An antibody Fv against a response regulator from Oligoflexus

The target is an Oligoflexus response regulator, possibly a single domain of it: MNILICEDDEDLASMLAEKFLDYFDDSVCTLVANGDLAAKELDATAYDFINLDMNVPGMKGHQIIRHVRDGQGPNRRTPIILLSAEVDDSTEEFANQAVVKIHKPVHMEKLLEIAAVMTNTFPKAME

The starting design pairs heavy (HC) and light (LC) variable domains: VH: EVQLVESGGGLVKPGGSLKLSCAASGFTFSSFAMSWVRQTPEKRLEWVAMINQGGSSTYYPDSVKGRFTISRDNAKNTLYLQMSSLRSEDTAMYYCARYAGFQGLDYWGQGTLVTVSA VL: DIQMTQSPASQSASLGESVTITCLASQTIELILAWYQQKPGKSPQLLIYAASNLADGVPSRFSGSGSGTKFSFKISSLQAEDFVSYYCQQYLGTSFTFGGGTKLEIK

Predicted complex (target, then binder):
């Protein structure tokens, strides 16, 4: 499973990568700290799952999603989790786009369960 | 066209056993996790088993754990539910359902009736 | 286990009206909730997945919303075929649970 993580907070990015690698057997994480780099990576390489932060340098999370969904690249249908600090609970914004918006602070066990659901992997207990 | 057809239901006494089958067609069976869901006479829906795509992982609620076994044969496109030590509260319509991850349980069969009565 | 509390258990309405059905989860399920329709004598059919996404072929008069622990399902401009039963279901984690159901009856 190829996973892209776009997060400029190095501690959070490392924690996400560690948790995804432990949870998903045979997984590989690619980390980028900049939205423009994320967009270039997503245009060039197909991923199974994408974890985006809303606020990163360059393109913001919602702009990256629009770029990927409106373009002709390999990630038009790839599942996305969007991490946001905003209190807005609107889910209609991304209806039918395979995007789940999660409000910070991130509960890691729930994040991994949602990622499993979105990638058609049945969730497993964290022990 | 996705189709799921259950069979093997019937009348059984308490303590008895039954094996249900679900024949799948119209999709790549081995690409989907599969589930059994039952509906009681009171119309309550209860999940009873889940099996992953390859059949290596199975999951059950406490109410049936140790008594029910879900299995699959990907070469025959068939899902199974082995039920043993049956109780009157196991009386229900048993549905085979396809698990599509984010899209939930997207296709259901018509069901097979299991009645457990003295 | 995550318990789902669905209300109301039954509701009467007239053709052309709108109705709203509610499900409460005992703990957060984020948005991993589905809504099913069940006609008498038939199996459940998926209407809505991930709280707000319409399944293929489902009319736009059906909608869902919510996240966390509170979810709503709405039918706008009720048609005769809509007076049947509806169930919510959470599918986050290692177990699934359903709401108790709502029977919608024509007034």
């Amino acid at each position: 499973m190829n996973i892209l993580i776009c997060e400029d907070d190095e501690d959070l990015a490392s924690m996400l990568a560690e948790k995804f690698l432990d949870y998903f057997d045979d997984s590989v994480c690619t980390l980028v700290a900049n939205g423009d780099l994320a967009a270039k990576e997503l245009d060039a390489t197909a991923y199974d799952f994408i974890n985006l932060d809303m606020n990163v340098p360059g393109m913001k999370g919602h702009q990256i999603i629009r770029h990927v969904r409106d373009g002709q690249g390999p990630n038009r249908r790839t599942p996305i989790i969007l991490l946001s600090a905003e209190v807005d609970d609107s889910t209609e914004e991304f209806a039918n786009q395979a995007v789940v918006k999660i409000h910070k602070p991130v509960h890691m066990e729930k994040l991994l369960e949602i990622a499993a659901v979105m990638t058609n992997t049945f969730p497993k207990a964290m022990e | 066209e996705v189709q799921l057809v259950e069979s093997g239901g019937g009348l059984v006494k308490p303590g008895g056993s039954l094996k249900l089958s679900c024949a799948a067609s119209g999709f790549t069976f081995s690409s989907f996790a599969m589930s059994w869901v039952r509906q009681t006479p009171e119309k309550r829906l209860e999940w009873v088993a889940m099996i992953n795509q390859g059949g290596s992982s199975t999951y059950y609620p406490d109410s049936v754990k140790g008594r029910f076994t879900i299995s699959r044969d990907n070469a025959k496109n068939t899902l199974y539910l082995q039920m043993s030590s049956l109780r009157s509260e196991d009386t229900a319509m048993y549905y085979c359902a396809r698990y599509a991850g984010f899209q939930g349980l997207d296709y259901w069969g018509q069901g097979t009736l299991v009645t457990v009565s003295a | 286990d995550i318990q789902m509390t669905q209300s109301p258990a039954s509701q009467s309405a007239s053709l052309g009206e709108s109705v709203t059905i509610t499900c409460l989860a005992s703990q957060t399920i984020e948005l991993i909730l589905a809504w099913y329709q069940q006609k008498p004598g038939k199996s459940p059919q998926l209407l809505i997945y991930a709280a707000s996404n319409l399944a293929d072929g489902v009319p736009s008069r059906f909608s869902g919303s919510g996240s966390g622990t509170k979810f709503s399902f709405k039918i706008s401009s009720l048609q005769a075929e809509d007076f049947v039963s509806y169930y919510c279901q959470q599918y986050l984690g290692t177990s699934f649970t359903f709401g108790g159901g709502t029977k919608l009856e024509i007034k």

Numbering is sequential along each chain, and residues without an HC or LC label belong to the target. The starting LC lies against the helix bearing Lys110, Glu113, Ile114 and Val117, and also reaches strand residue Val100 and loop residue Asn96. HC Phe102 packs against Val100 and Met118, while HC Met50, HC Tyr59, HC Tyr99 and LC Phe96 gather around Phe122 in the C-terminal tail.

All structures, and all verdicts on whether binding rises, falls or holds, come from computation rather than measurement. Each mutant is compared with the template, the best design so far, and its swaps are kept only if it becomes the new template.

1. HC Ala100Gly with LC Leu92Phe ranks worse. In CDR-L3, leucine touches Lys110, Glu113 and Ile114, whereas phenylalanine misses Glu113. HC position 100 only grazes Asn120 either way. A rigid ring may fit the helix less well, or glycine may loosen CDR-H3.

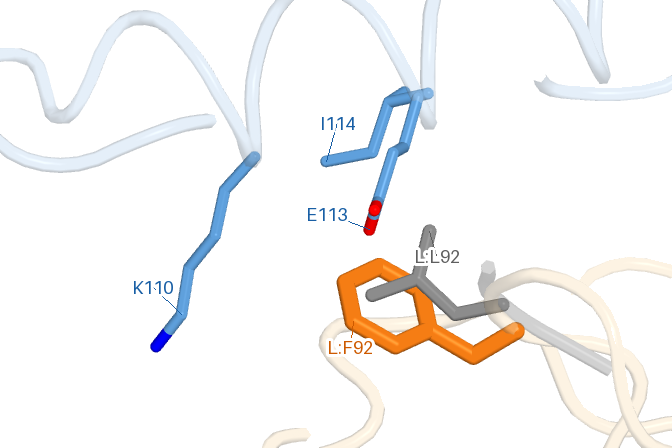
LC Leu92Phe beside Lys110, Glu113 and Ile114, with the old side chain gray, the new one orange and target residues blue. Throughout, dashed lines are the polar contacts of just the one model drawn; the text follows the consensus of the predictions, so the two can differ.

2. HC Gly101Ser with LC Leu92Phe underperforms badly in silico. No reliable pose emerges, so new contacts cannot be read. HC Gly101, in CDR-H3, skims Val117 and Asn120, where a side chain might be awkward to accommodate.

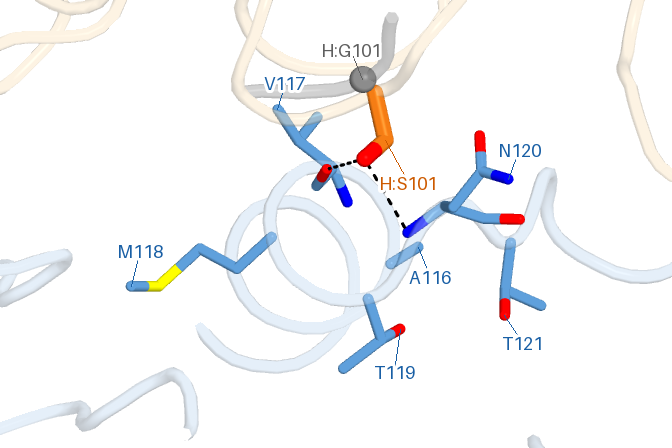
HC Gly101Ser with the target stretch from Ala116 to Thr121.

3. LC Glu30Leu is expected to reduce affinity. The CDR-L1 glutamate rests on Ile114, yet a more hydrophobic replacement leaves the pose uncertain. Its charge may suit nearby Lys110, though no salt bridge is evident.

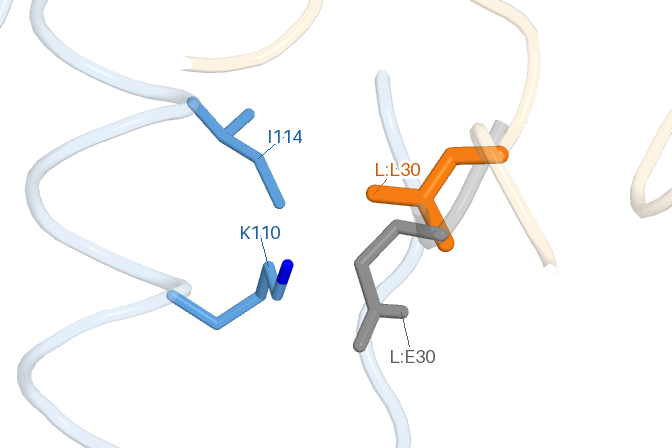
LC Glu30Leu near Lys110 and Ile114.

4. For LC Tyr91Ala with LC Leu92Gly, the predicted effect is strongly negative. The original CDR-L3 pair covers Val117, Lys110, Glu113 and Ile114. The mutant has no dependable pose, plausibly because so much nonpolar surface is removed.

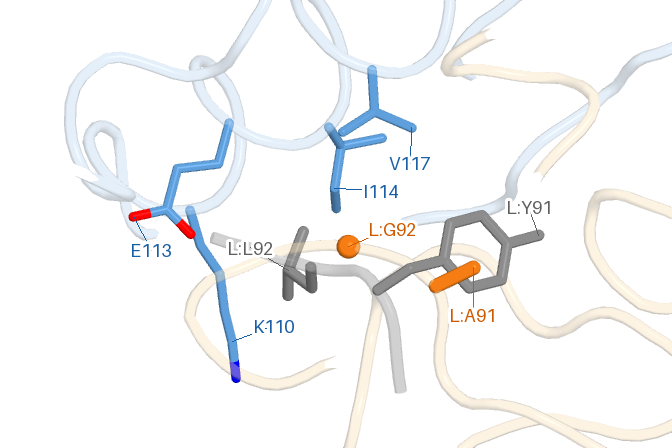
LC Tyr91Ala and LC Leu92Gly facing Lys110, Glu113, Ile114 and Val117.

5. LC Leu54Tyr with LC Thr94Arg ranks far better and becomes the template. In CDR-L2, LC position 54 goes from brushing Asn96 to hydrogen-bonding it through the binder's backbone. LC Thr94 packed on Lys124; the longer arginine lies against Met126 and bonds to its backbone. Either end of the interface could supply the gain.

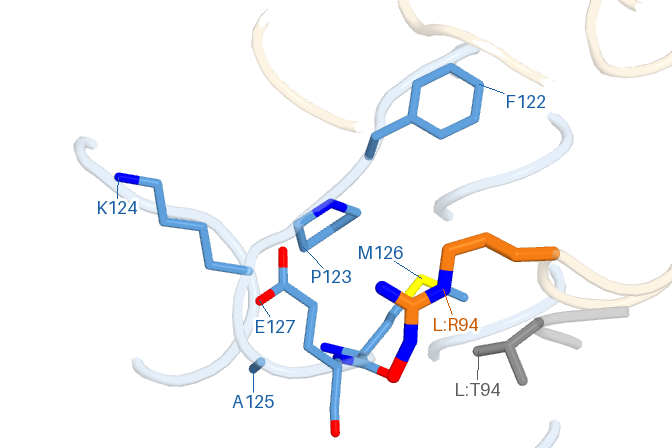
LC Thr94Arg along the tail, including Lys124 and Met126.

6. With HC Tyr99Phe and LC Tyr54Leu, the modelled interaction gets much weaker. The CDR-H3 ring keeps Phe122 but, lacking its hydroxyl, loses Asn120. Asn96 also loses hydrogen bonds to LC position 54 and framework residue LC Tyr49, so both swaps are suspects.

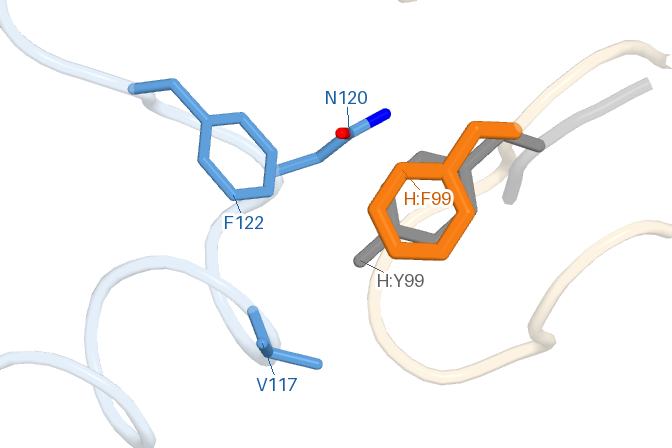
HC Tyr99Phe near Val117, Asn120 and Phe122.

7. HC Tyr99Leu alone ranks far worse. Leucine likewise holds Phe122 and loses Asn120, while HC Tyr59, LC Tyr49 and LC Arg94 lose contacts elsewhere. Tyrosine's reach and polar tip probably help seat the tail.

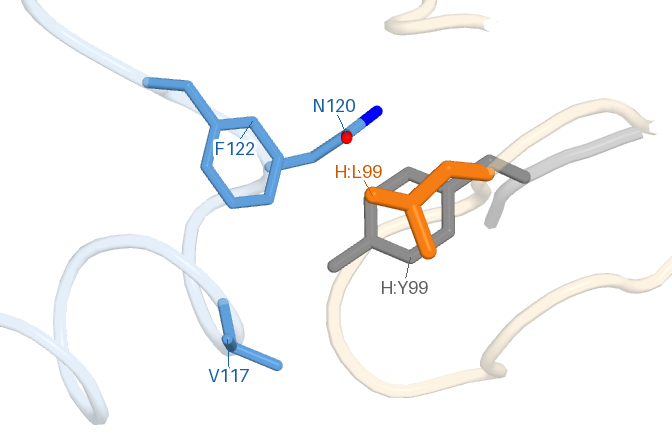
HC Tyr99Leu near Val117, Asn120 and Phe122.

8. HC Tyr99Ser with LC Tyr54Leu is expected to reduce affinity sharply. Serine leaves Phe122 and hardly reaches Asn120, and the same two Asn96 bonds disappear. New hydrogen bonds from CDR-H2 to the tail's backbone do not compensate. A hydroxyl on a short side chain seems a poor substitute for tyrosine.

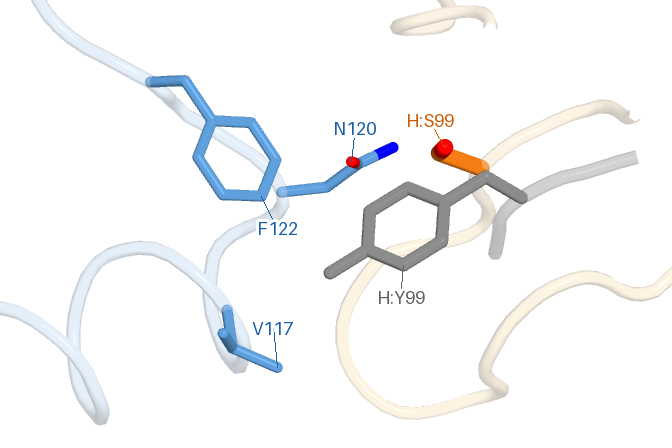
HC Tyr99Ser near Val117, Asn120 and Phe122.

9. HC Asn52Asp with HC Gly101Arg has a strongly negative predicted effect. No trustworthy pose results. HC Asn52, in CDR-H2, packs on Phe122 in the template; a charge beside that ring may be costly, as may bulk replacing the glycine.

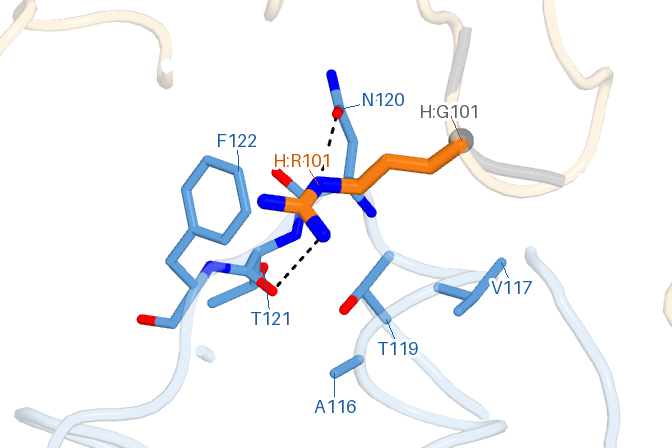
HC Gly101Arg near Val117, Asn120 and Phe122.

10. LC Thr28Val with LC Asn53Ser outperforms the template in silico and replaces it. In CDR-L1, valine keeps the backbone bond to Lys110 but gives up packing there. In CDR-L2, serine preserves asparagine's packing and hydrogen bond at Asn96. LC Leu31 now meets Thr91 and LC Ser52 meets Glu92, suggesting a closer fit to that loop, though neither swap is tested alone.

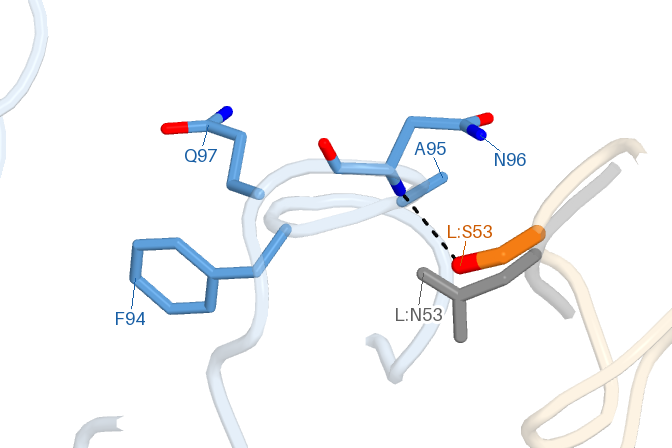
LC Asn53Ser beside Ala95, Asn96 and Gln97.

11. LC Leu31Gln is expected to enhance affinity and gives the next template. Glutamine retains leucine's packing on Thr91 and Val100 and adds hydrogen bonds to the backbone of Val99 and Lys101. Its amide can both donate and accept, which probably suits the exposed edge of this strand.

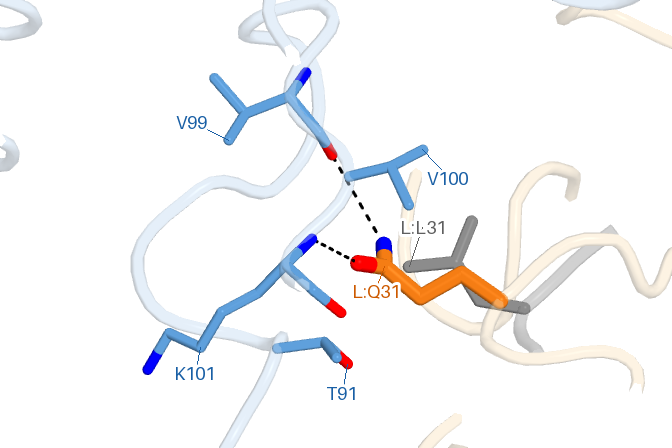
LC Leu31Gln with Thr91, Val99, Val100 and Lys101.

12. HC Tyr59Trp with HC Gly101Leu ranks far worse. Tryptophan in CDR-H2 packs on Phe122 as tyrosine did, and leucine gains Val117, Asn120 and Phe122. These contacts do not explain the decline. Every mutant replacing HC Gly101 fares poorly, hinting at a need for glycine, but each carries a second swap.

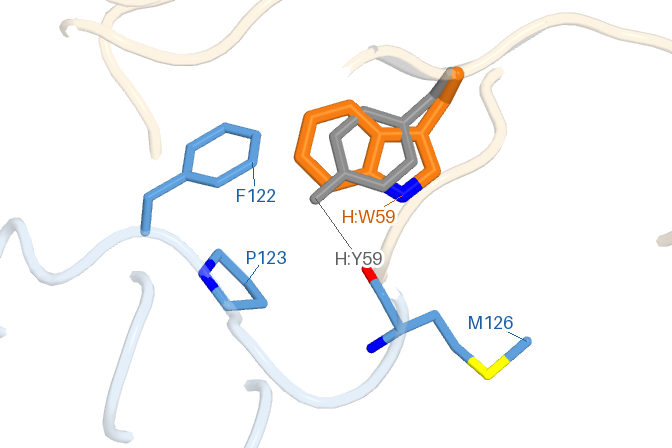
HC Tyr59Trp near Phe122, Pro123 and Met126, with the old binder laid onto the new pose.

13. LC Tyr49Ser with LC Leu92Pro makes the modelled interaction much weaker. The short serine loses tyrosine's hydrogen bond to Asn96. Proline gives up leucine's packing on the helix and merely brushes Glu113 and Val117. Two anchors go together, so their shares are unknown.

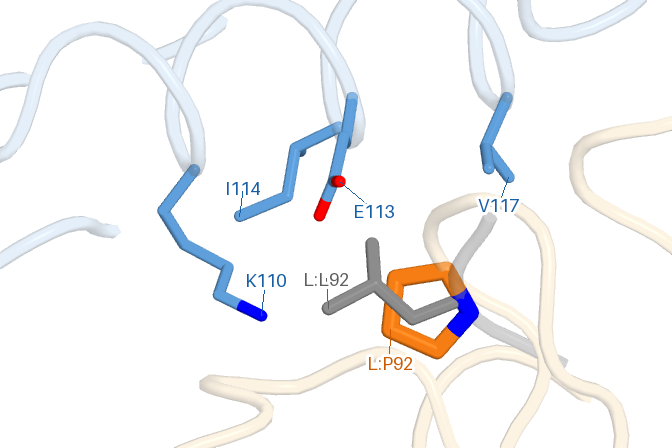
LC Leu92Pro facing Lys110, Glu113, Ile114 and Val117.

14. HC Gln53Leu with HC Phe102Leu ranks about level, and the template stays. In CDR-H2, glutamine's bond to the Asn120 backbone and its packing on Phe122 vanish. In CDR-H3, leucine loses Val100 but keeps Ala98, Met118 and the backbone-to-backbone bond with Val117. The lost contacts appear dispensable, unless the swaps offset each other.

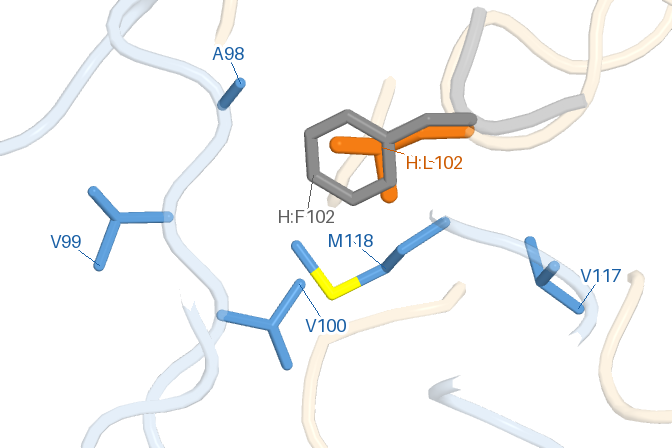
HC Phe102Leu among Ala98, Val100, Val117 and Met118.

15. HC Phe102Gly with LC Ser53Arg underperforms by a wide margin in silico. Glycine keeps the Val117 bond but loses all packing on Ala98, Val100 and Met118. Arginine retains serine's contacts with Asn96, although neighbouring LC Tyr49 and LC Ser52 lose theirs with that loop. The vacated hydrophobic patch is a likely cause, but arginine may contribute.

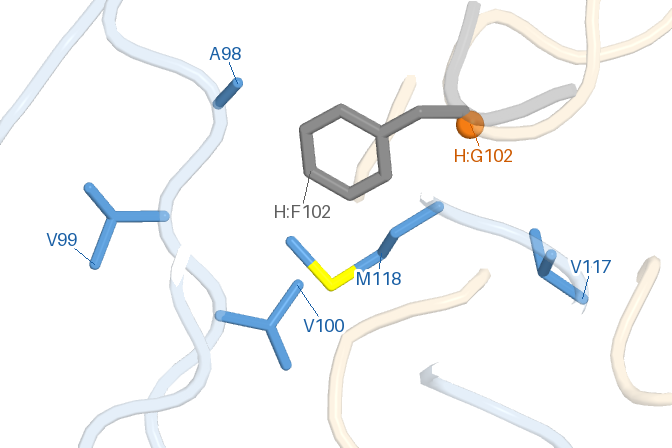
HC Phe102Gly among Ala98, Val100, Val117 and Met118.

The best design is mutant 11, carrying LC Thr28Val, Leu31Gln, Asn53Ser, Leu54Tyr and Thr94Arg. It ranks far better than the start, and its interface is predicted with confidence: VH: EVQLVESGGGLVKPGGSLKLSCAASGFTFSSFAMSWVRQTPEKRLEWVAMINQGGSSTYYPDSVKGRFTISRDNAKNTLYLQMSSLRSEDTAMYYCARYAGFQGLDYWGQGTLVTVSA VL: DIQMTQSPASQSASLGESVTITCLASQVIEQILAWYQQKPGKSPQLLIYAASSYADGVPSRFSGSGSGTKFSFKISSLQAEDFVSYYCQQYLGRSFTFGGGTKLEIK

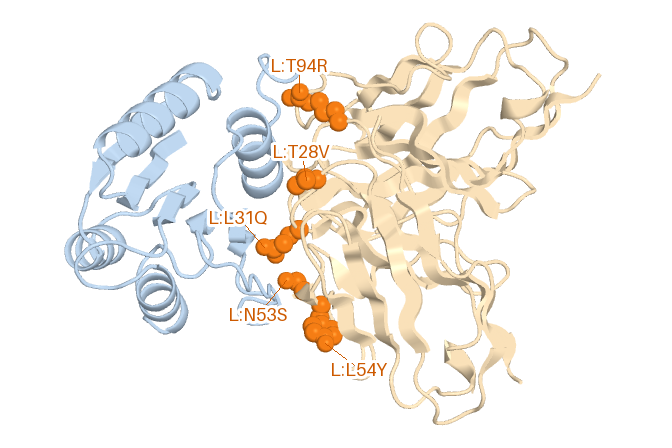
The final complex, with the target pale blue, the binder pale orange and side chains differing from the start as orange spheres.

Against this target, the predictions favor a nonpolar core with hydrogen bonds to backbone around it. Phe122 wants an enclosing cluster, with tyrosine at HC 99. The patch of Ala98, Val100 and Met118 suits a sizeable hydrophobe at HC 102, either phenylalanine or apparently leucine. The helix is best served by retaining LC Glu30, LC Tyr91 and LC Leu92.

At the margins, the predictions favor an amide at LC 31 for the strand backbone and, on evidence from paired swaps, LC Tyr49, LC Ser53 and LC Tyr54 around Asn96, with LC Arg94 reaching Met126. They argue against leucine at HC 99 or LC 30 and, less directly, against adding a side chain at HC 101 or stripping those that cover the helix and the hydrophobic patch.